Substitutions in a nanobody against small, acid-soluble spore protein I

The surface this nanobody covered was mostly helical, with a nonpolar patch bordered by acidic and amide side chains and a lysine. It belonged to small, acid-soluble spore protein I from Bacillales.

Target sequence: MNFDIRGAVIHNIHTMNPQQLQELVVDSIQQGEEKLLPGLGVLFEVIWKNSSDAERNQLIETLHEALPK

Starting nanobody: QVQLQESGGGLVQAGGSLRLSCAASRSLLFAESVNWYRQPPGMQRELVATIKRDGSIDYADSVKGRFTISRDRARNTVYLQMNSLKPEDTGVYYCNARIFSLSEYSDVDYWGQGTQVTVSS

Backbone model:
């Protein structure tokens, strides 16, 4: 049995406005459960695929700077 | 987990008013819907009012014009203003929120414990 996590997440969020998407992200991160990681991964993937090279560079710079030394 | 806490129920005479509150422990901003249900004595739970994510509102025919659902986004609270109350409005009123969960990949229903409303004639 194959569950389509990408499809399920996108189906449920595609009508949300930016403020609602932000609240979803903030709420999910604050819960801190491991089970949320694949869903957050879908969000990051959508952002990445629809970003310019400049936007992607900024995302990676932020990630690099936030990782432990 | 979202916790929903209803308050504002009580005993009121017919023609009176009550305001129910449902306080949520987490944001309801992205909830697909937030709903009020009621369970009259000896009957099944029935939908009374709903407010959806896009702001649209629906009421059961039996309460239209008398009940108003609203929300205070800053306080994560949804209200049900009940005016012109009738004995048939007696029952336990439940707050329900349908909220998308990134861990379940679907909407999840959360329910409060309910608050009793009794309308005497």
């Amino acid at each position: 049995m194959n569950f389509d996590i990408r499809g399920a997440v996108i189906h449920n969020i595609h009508t949300m406005n930016p403020q609602q998407l932000q609240e979803l992200v903030v709420d999910s991160i604050q819960q801190g459960e491991e089970k949320l990681l694949p869903g957050l991964g879908v969000l990051f993937e959508v952002i990445w695929k629809n970003s310019s090279d400049a936007e992607r560079n900024q995302l990676i710079e932020t990630l690099h700077e936030a990782l432990p030394k | 987990q979202v916790q929903l806490q209803e308050s504002g129920g009580g005993l009121v005479q017919a023609g009176g008013s009550l305001r129910l509150s449902c306080a949520a422990s987490r944001s309801l901003l992205f909830a697909e819907s937030v709903n009020w249900y009621r369970q009259p004595p000896g009957m099944q739970r029935e939908l009374v009012a709903t407010i959806k994510r896009d702001g649209s509102i629906d009421y059961a025919d039996s309460v239209k014009g008398r009940f108003t659902i609203s929300r205070d986004r800053a306080r994560n609270t949804v209200y049900l203003q009940m005016n012109s109350l009738k004995p048939e409005d007696t029952g336990v009123y439940y707050c329900n929120a349908r909220i998308f969960s990134l861990s379940e990949y679907s909407d999840v229903d959360y329910w409060g414990q309910g608050t009793q409303v009794t309308v005497s004639s």

All structures and binding effects here were computational judgments from a model of the interface, not measurements. Numbering runs sequentially along each chain rather than following an antibody scheme. Each mutant was compared with the parent sequence, meaning the best design at that point.

Changing binder phenylalanine 100 to tyrosine and serine 103 to leucine, both in CDR3, sharply decreased predicted affinity. Phe100 had rested against target Val9, Asn12, Ile13 and Leu24, and Ser103 against target Lys35 and Leu36. The mutant could not be placed reliably. A hydroxyl might have been costly in the largely nonpolar site around Phe100, but the bulkier leucine could also have been responsible.

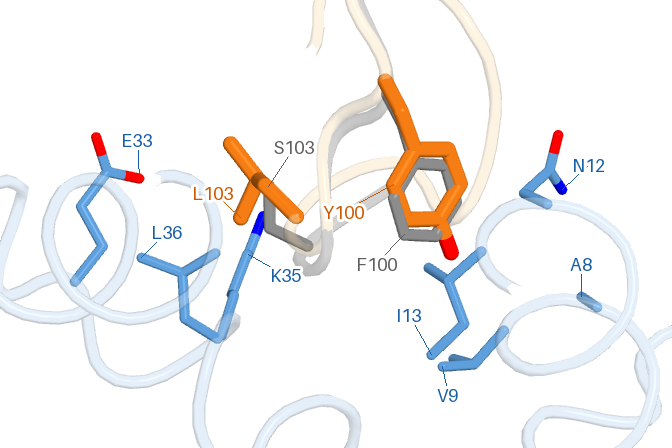
Phenylalanine 100 to tyrosine and serine 103 to leucine near target Val9 and Lys35, with old side chains gray, new ones orange and target residues blue. Each close-up shows one of several predicted models, with close polar atoms joined by dashes; a bond that most other predictions lack is treated as absent in the text.

A mutant carrying serine 103 to threonine and aspartate 107 to phenylalanine ranked lower. Threonine added a branch to the residue beside target Lys35 and Leu36, while phenylalanine replaced a CDR3 acid that only grazed target Asn12. With no dependable model of the complex, the cause stayed open.

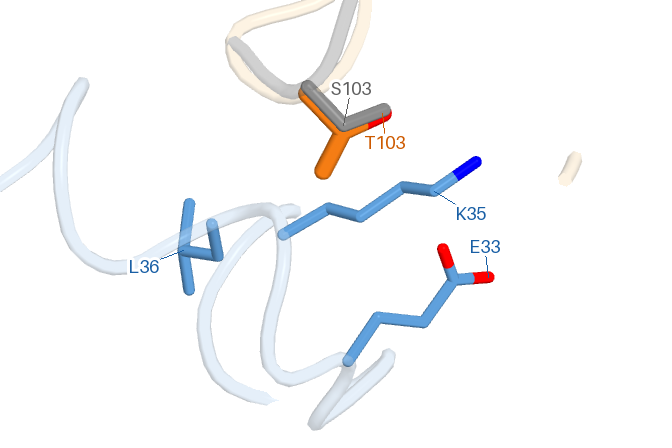
Serine 103 to threonine beside target Glu33, Lys35 and Leu36.

Arginine 26 to leucine in CDR1, with tyrosine 105 to asparagine in CDR3, was predicted to diminish binding. Leucine gave up a salt bridge to target Asp27 and a hydrogen bond to target Gln31. The small, polar asparagine lost the ring's packing against target Phe3 and Ile5 and merely brushed that area. Uncovering those nonpolar residues plausibly contributed.

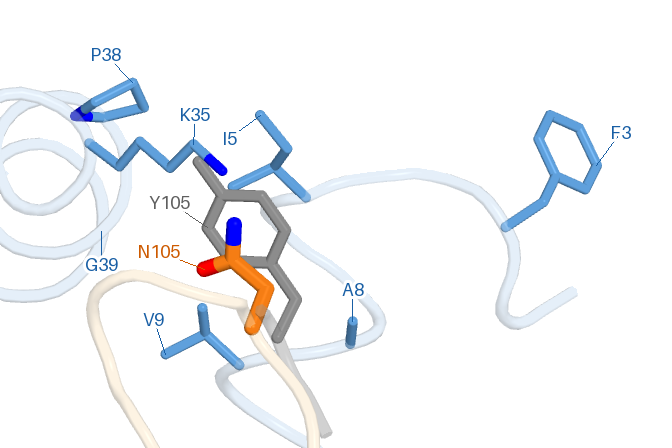
Tyrosine 105 to asparagine near target Phe3 and Ile5.

Serine 106 to glutamate left predicted affinity about the same, and the parent sequence stayed. Both side chains at this CDR3 position scarcely reached target Asn12, so the added charge apparently had little to interact with.

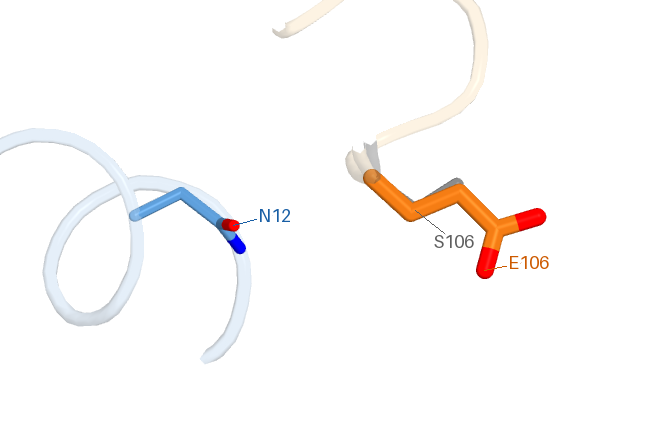
Serine 106 to glutamate beside target Asn12.

Aspartate 107 to isoleucine increased predicted affinity and was carried forward. Its own contact with target Asn12 remained marginal, which did not explain the gain. Elsewhere, binder Leu102 exchanged target Leu24 for Ser28 and Leu36, binder Ser103 lost target Leu36, and binder Gln1 gained a backbone hydrogen bond to target Gln31. The substitution may have acted indirectly, by altering how CDR3 settled.

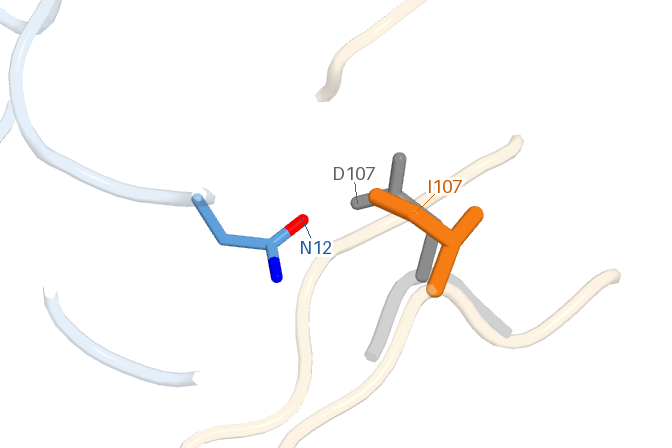
Aspartate 107 to isoleucine beside target Asn12.

In CDR1, leucine 29 to threonine with phenylalanine 30 to tyrosine was predicted to boost binding, and both joined the parent sequence. Thr29 gave up packing against target Gln19 and Gln20 but hydrogen bonded to target Glu23. Tyr30 kept the ring's contacts with target Met16, Gln20, Glu23, Leu24 and Asp27, adding a hydrogen bond to that aspartate. Although binder Arg26 lost its bond to target Gln31, hydroxyl donors seemed to suit this acidic helix. Neither substitution could be credited alone.

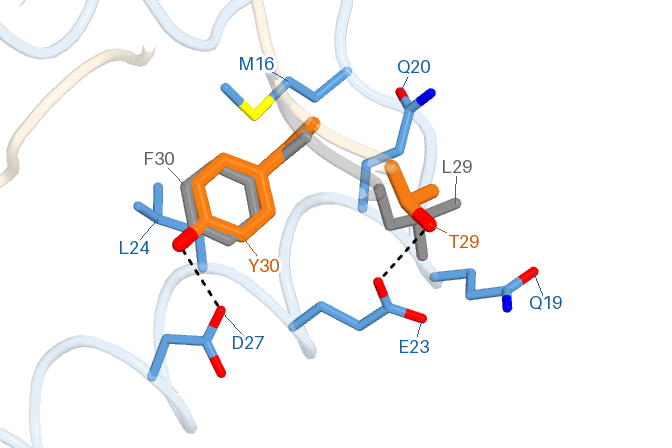
Leucine 29 to threonine and phenylalanine 30 to tyrosine along target Gln20, Glu23 and Asp27.

Arginine 26 to valine plus serine 103 to alanine ranked about level and was not kept. Valine packed against target Asp27, which the arginine by then only skimmed. Alanine retained target Lys35 and picked up Leu36, while binder Leu102 lost target Ser28 and Leu36. The gains and losses may have cancelled.

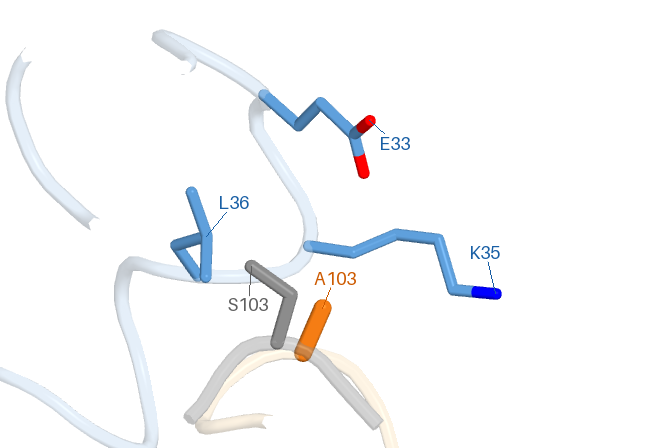
Serine 103 to alanine near target Lys35 and Leu36.

With serine 27 to histidine and tyrosine 105 to lysine, predicted affinity decreased greatly. Binder Ser27 had hydrogen bonded to target Glu23, while binder Tyr105 had covered target Phe3, Ile5 and Pro38 and bonded to the backbone of target Lys35. No trustworthy arrangement emerged for the mutant. Putting a charge on that nonpolar patch was a plausible but unproven cause.

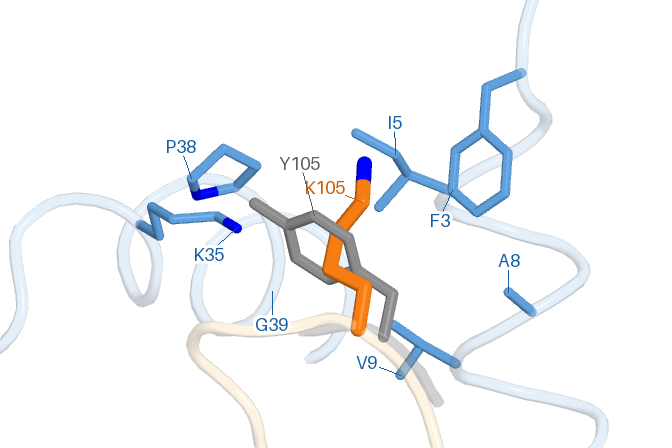
Tyrosine 105 to lysine, laid onto the parent sequence's pose, near target Phe3, Ile5 and Pro38.

The combination of threonine 29 to glutamate and tyrosine 30 to serine ranked far lower. Ser30 still reached target Gln20 and Glu23 but lost Met16, Leu24 and Asp27. Glu29 made only backbone hydrogen bonds and brought a negative charge toward target Glu23. CDR3 also lost packing against target Leu24 and Pro38. Serine's new hydrogen bonds to target Glu23 apparently could not offset the missing ring and the possible repulsion.

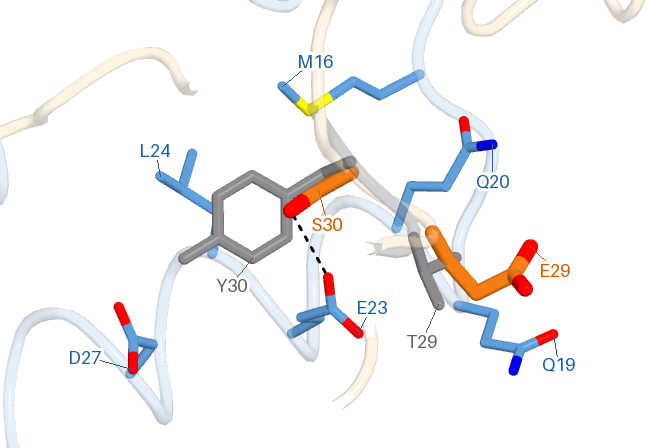
Threonine 29 to glutamate and tyrosine 30 to serine near target Met16, Glu23 and Leu24.

Tyrosine 30 to glutamine together with phenylalanine 100 to asparagine was predicted to diminish binding severely. The rings had covered adjoining nonpolar surface, including target Val9, Ile13, Met16 and Leu24. The mutant's position was too uncertain to read contacts from, but amides would be expected to cover that surface poorly and to pay more for leaving water.

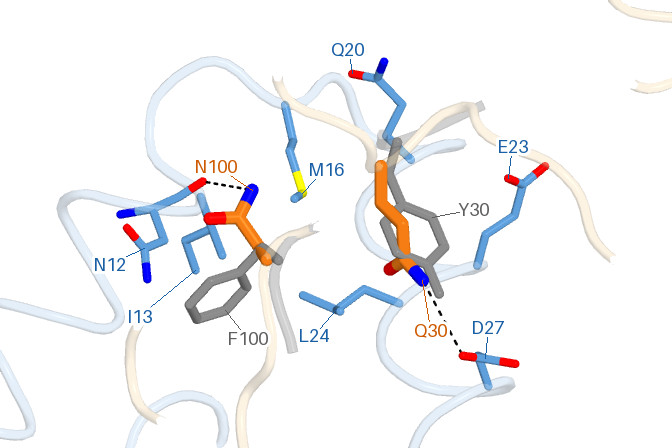
Tyrosine 30 to glutamine and phenylalanine 100 to asparagine near target Ile13, Met16 and Leu24.

Serine 103 to aspartate and glutamate 104 to aspartate together decreased predicted affinity. The shorter acid at 104 preserved the salt bridge to target Lys35. Asp103 gained packing against target Leu36 and a hydrogen bond to its backbone, but sat close to target Glu33. Repulsion between those acids may have outweighed the added contacts.

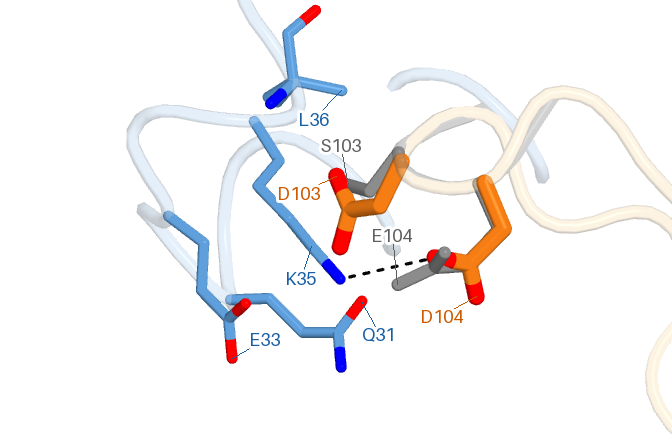
Serine 103 to aspartate and glutamate 104 to aspartate near target Glu33, Lys35 and Leu36.

A mutant with leucine 102 to tyrosine and glutamate 104 to aspartate ranked much lower. Leu102 had nestled among target Val9, Ser28, Leu36, Gly39 and Leu43, and Glu104 had paired with target Lys35. No reliable complex was obtained. Since aspartate had kept that salt bridge in the previous mutant, the likelier problem was a long, rigid ring in a hollow suited to leucine.

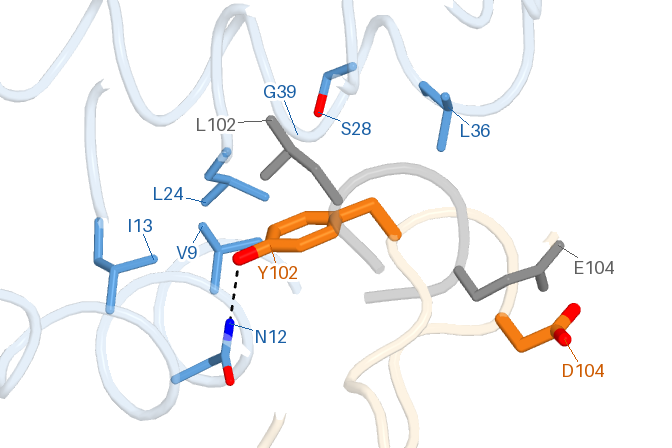
Leucine 102 to tyrosine and glutamate 104 to aspartate, with target Val9, Ser28, Leu36 and Gly39.

Arginine 26 to histidine, paired with tyrosine 105 to alanine, was predicted to diminish binding. Position 26 stayed in glancing contact with target Asp27 and Gln31. Alanine retained target Phe3 but lost Ile5, Pro38 and the hydrogen bond to the Lys35 backbone, making the removed ring the more likely explanation.

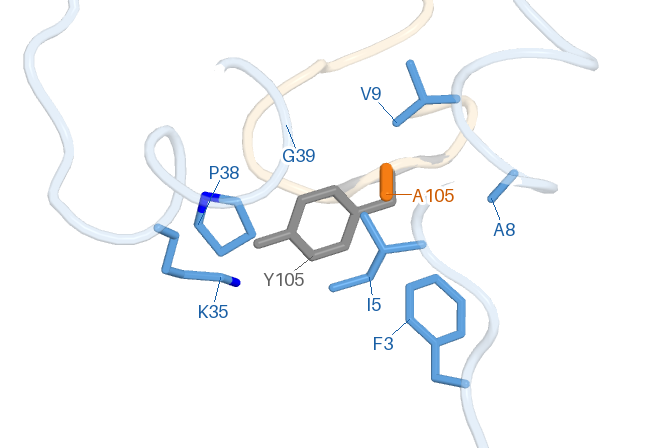
Tyrosine 105 to alanine near target Phe3, Ile5 and Pro38.

After serine 27 to tyrosine and threonine 29 to tyrosine, predicted affinity held roughly steady, so neither was retained. Both positions lost their hydrogen bonds to target Glu23. In exchange, binder Tyr27 lay against target Glu23 and Asp27, binder Tyr29 added packing against target Gln19 and Gln20 and a hydrogen bond to Asn17, and binder Arg73 formed a salt bridge with target Glu23. This edge seemed to accept bulk without rewarding it.

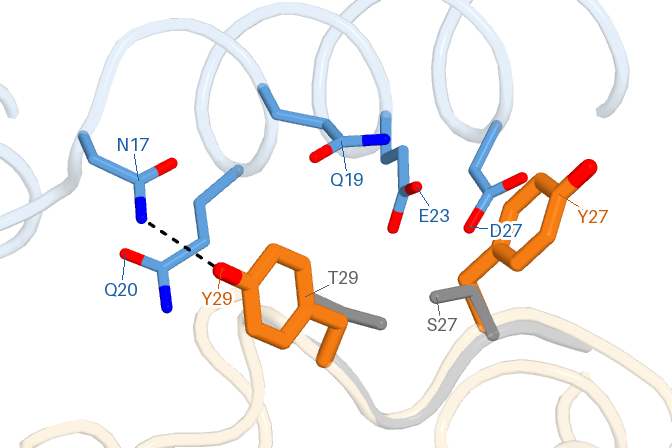
Serine 27 to tyrosine and threonine 29 to tyrosine near target Asn17, Glu23 and Asp27.

Glutamate 104 to aspartate with tyrosine 105 to leucine ranked about the same, leaving the parent sequence in place. The salt bridge to target Lys35 survived. Leucine lost target Pro38 and the backbone hydrogen bond but still covered target Phe3 and Ile5, which asparagine and alanine had not fully managed. That suggested nonpolar bulk mattered more here than aromaticity.

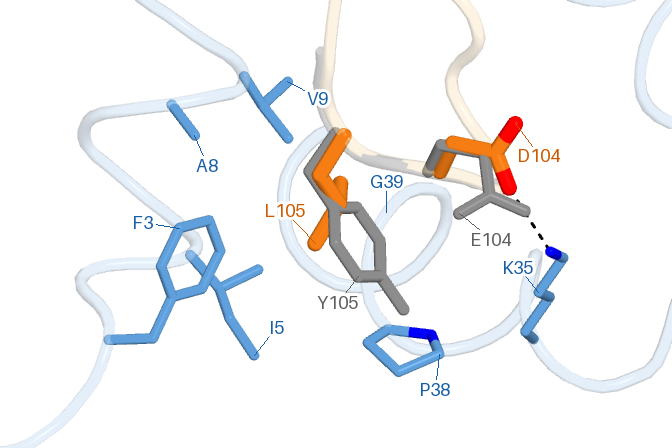
Glutamate 104 to aspartate and tyrosine 105 to leucine near target Phe3, Ile5 and Lys35.

Phenylalanine 100 to tryptophan plus serine 103 to leucine produced a large decrease in predicted affinity. Trp100 gained a hydrogen bond to target Asn12 but lost Leu24. Leu103 spread from target Lys35 onto Gln31, Glu33 and Leu36, while binder Tyr105 lost its hold on target Pro38 and the Lys35 backbone. The extra bulk may have displaced the loop. Both mutants containing Leu103 fared badly, so the larger rings at 100 could not be blamed separately.

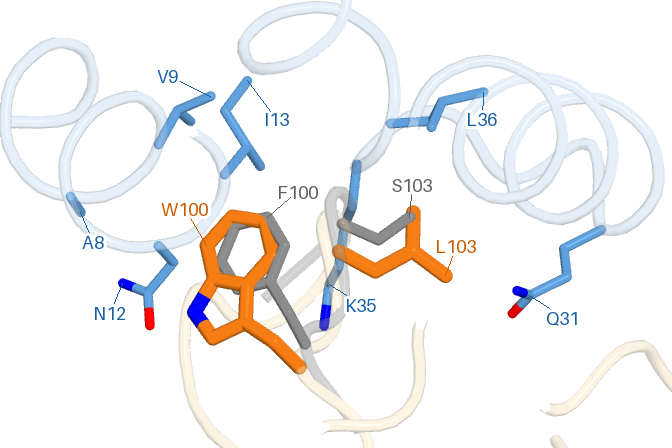
Phenylalanine 100 to tryptophan and serine 103 to leucine near target Asn12, Lys35 and Leu36.

Arginine 26 to histidine with serine 27 to histidine ranked higher and became the parent sequence. Where arginine had made only faint contact, His26 packed against target Asp27 and hydrogen bonded to target Gln31. Binder His27 traded serine's bond to target Glu23 for packing against target Glu23 and Asp27, plus backbone and side-chain hydrogen bonds to the aspartate. Compact rings able to both pack and donate hydrogen bonds probably suited this helix. His26 had made little contact when serine was its neighbor, so the pair may have worked together.

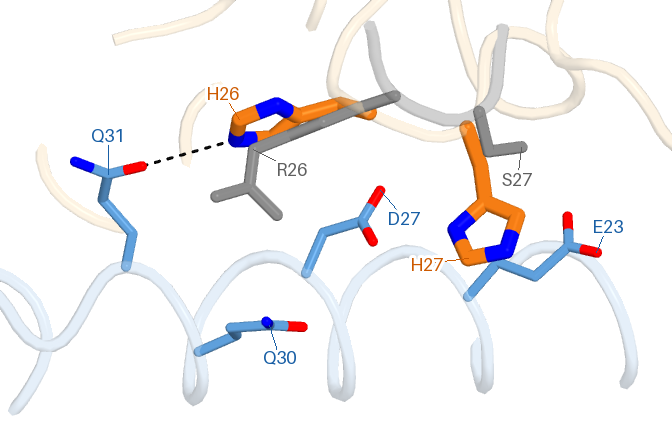
Arginine 26 to histidine and serine 27 to histidine near target Glu23, Asp27 and Gln31.

Threonine 29 to proline made no clear difference to predicted affinity and was not adopted. Proline kept the backbone hydrogen bond to target Gln20 but lost the hydroxyl's bond to target Glu23. Binder Arg75 formed a salt bridge with that glutamate and touched target Gln19, perhaps compensating.

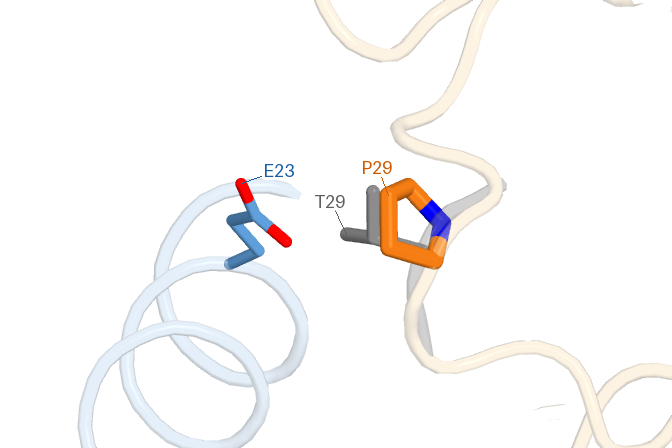
Threonine 29 to proline beside target Glu23.

Tyrosine 30 to alanine and leucine 102 to arginine were together predicted to diminish binding drastically. Alanine removed the ring lying across target Met16, Leu24 and Asp27, and arginine put a long, charged side chain where leucine had met target Val9, Ser28, Leu36 and Gly39. Either could have been damaging, and the modelled complex was too uncertain to separate them.

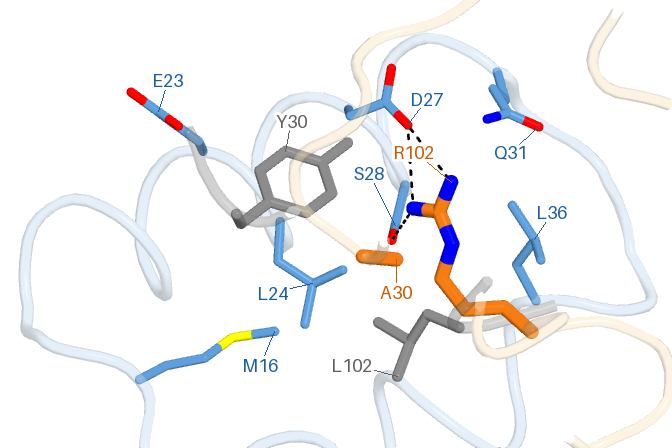
Tyrosine 30 to alanine and leucine 102 to arginine near target Met16, Leu24, Ser28 and Leu36.

The best design overall carried His26, His27, Thr29, Tyr30 and Ile107. It ranked far higher than the starting nanobody, and its interface was predicted with confidence.

Final nanobody: QVQLQESGGGLVQAGGSLRLSCAASHHLTYAESVNWYRQPPGMQRELVATIKRDGSIDYADSVKGRFTISRDRARNTVYLQMNSLKPEDTGVYYCNARIFSLSEYSIVDYWGQGTQVTVSS

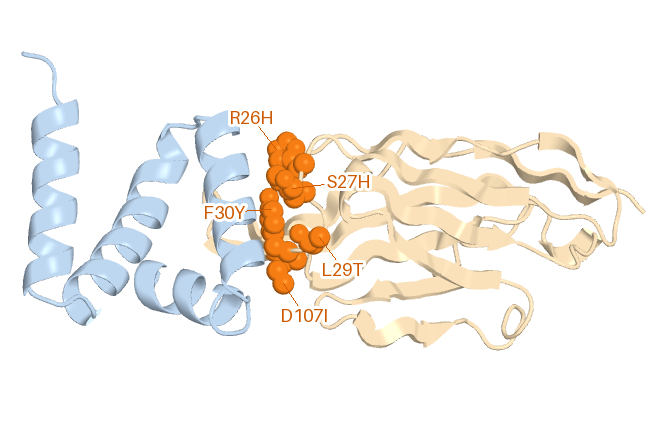
The whole final complex, with the target pale blue, the binder pale orange and side chains that differ from the start as orange spheres.

For this target, the predictions favored nonpolar anchors at four binder positions: an aromatic ring at 30 over target Met16 and Leu24, phenylalanine at 100 against target Val9 and Ile13, leucine at 102 between target Val9 and Leu36, and tyrosine or leucine at 105 over target Phe3 and Ile5. Around them, they favored hydrogen bond donors in CDR1 facing target Glu23, Asp27 and Gln31, a small neutral residue at 103, and isoleucine over aspartate at 107. Either acid at 104 could pair with target Lys35, and positions 29 and 106 tolerated some change. The things to avoid appeared to be tiny, amide or charged side chains at the anchors, larger rings at 100 or 102, and bulk or negative charge at 103, though all of those warnings came from paired substitutions.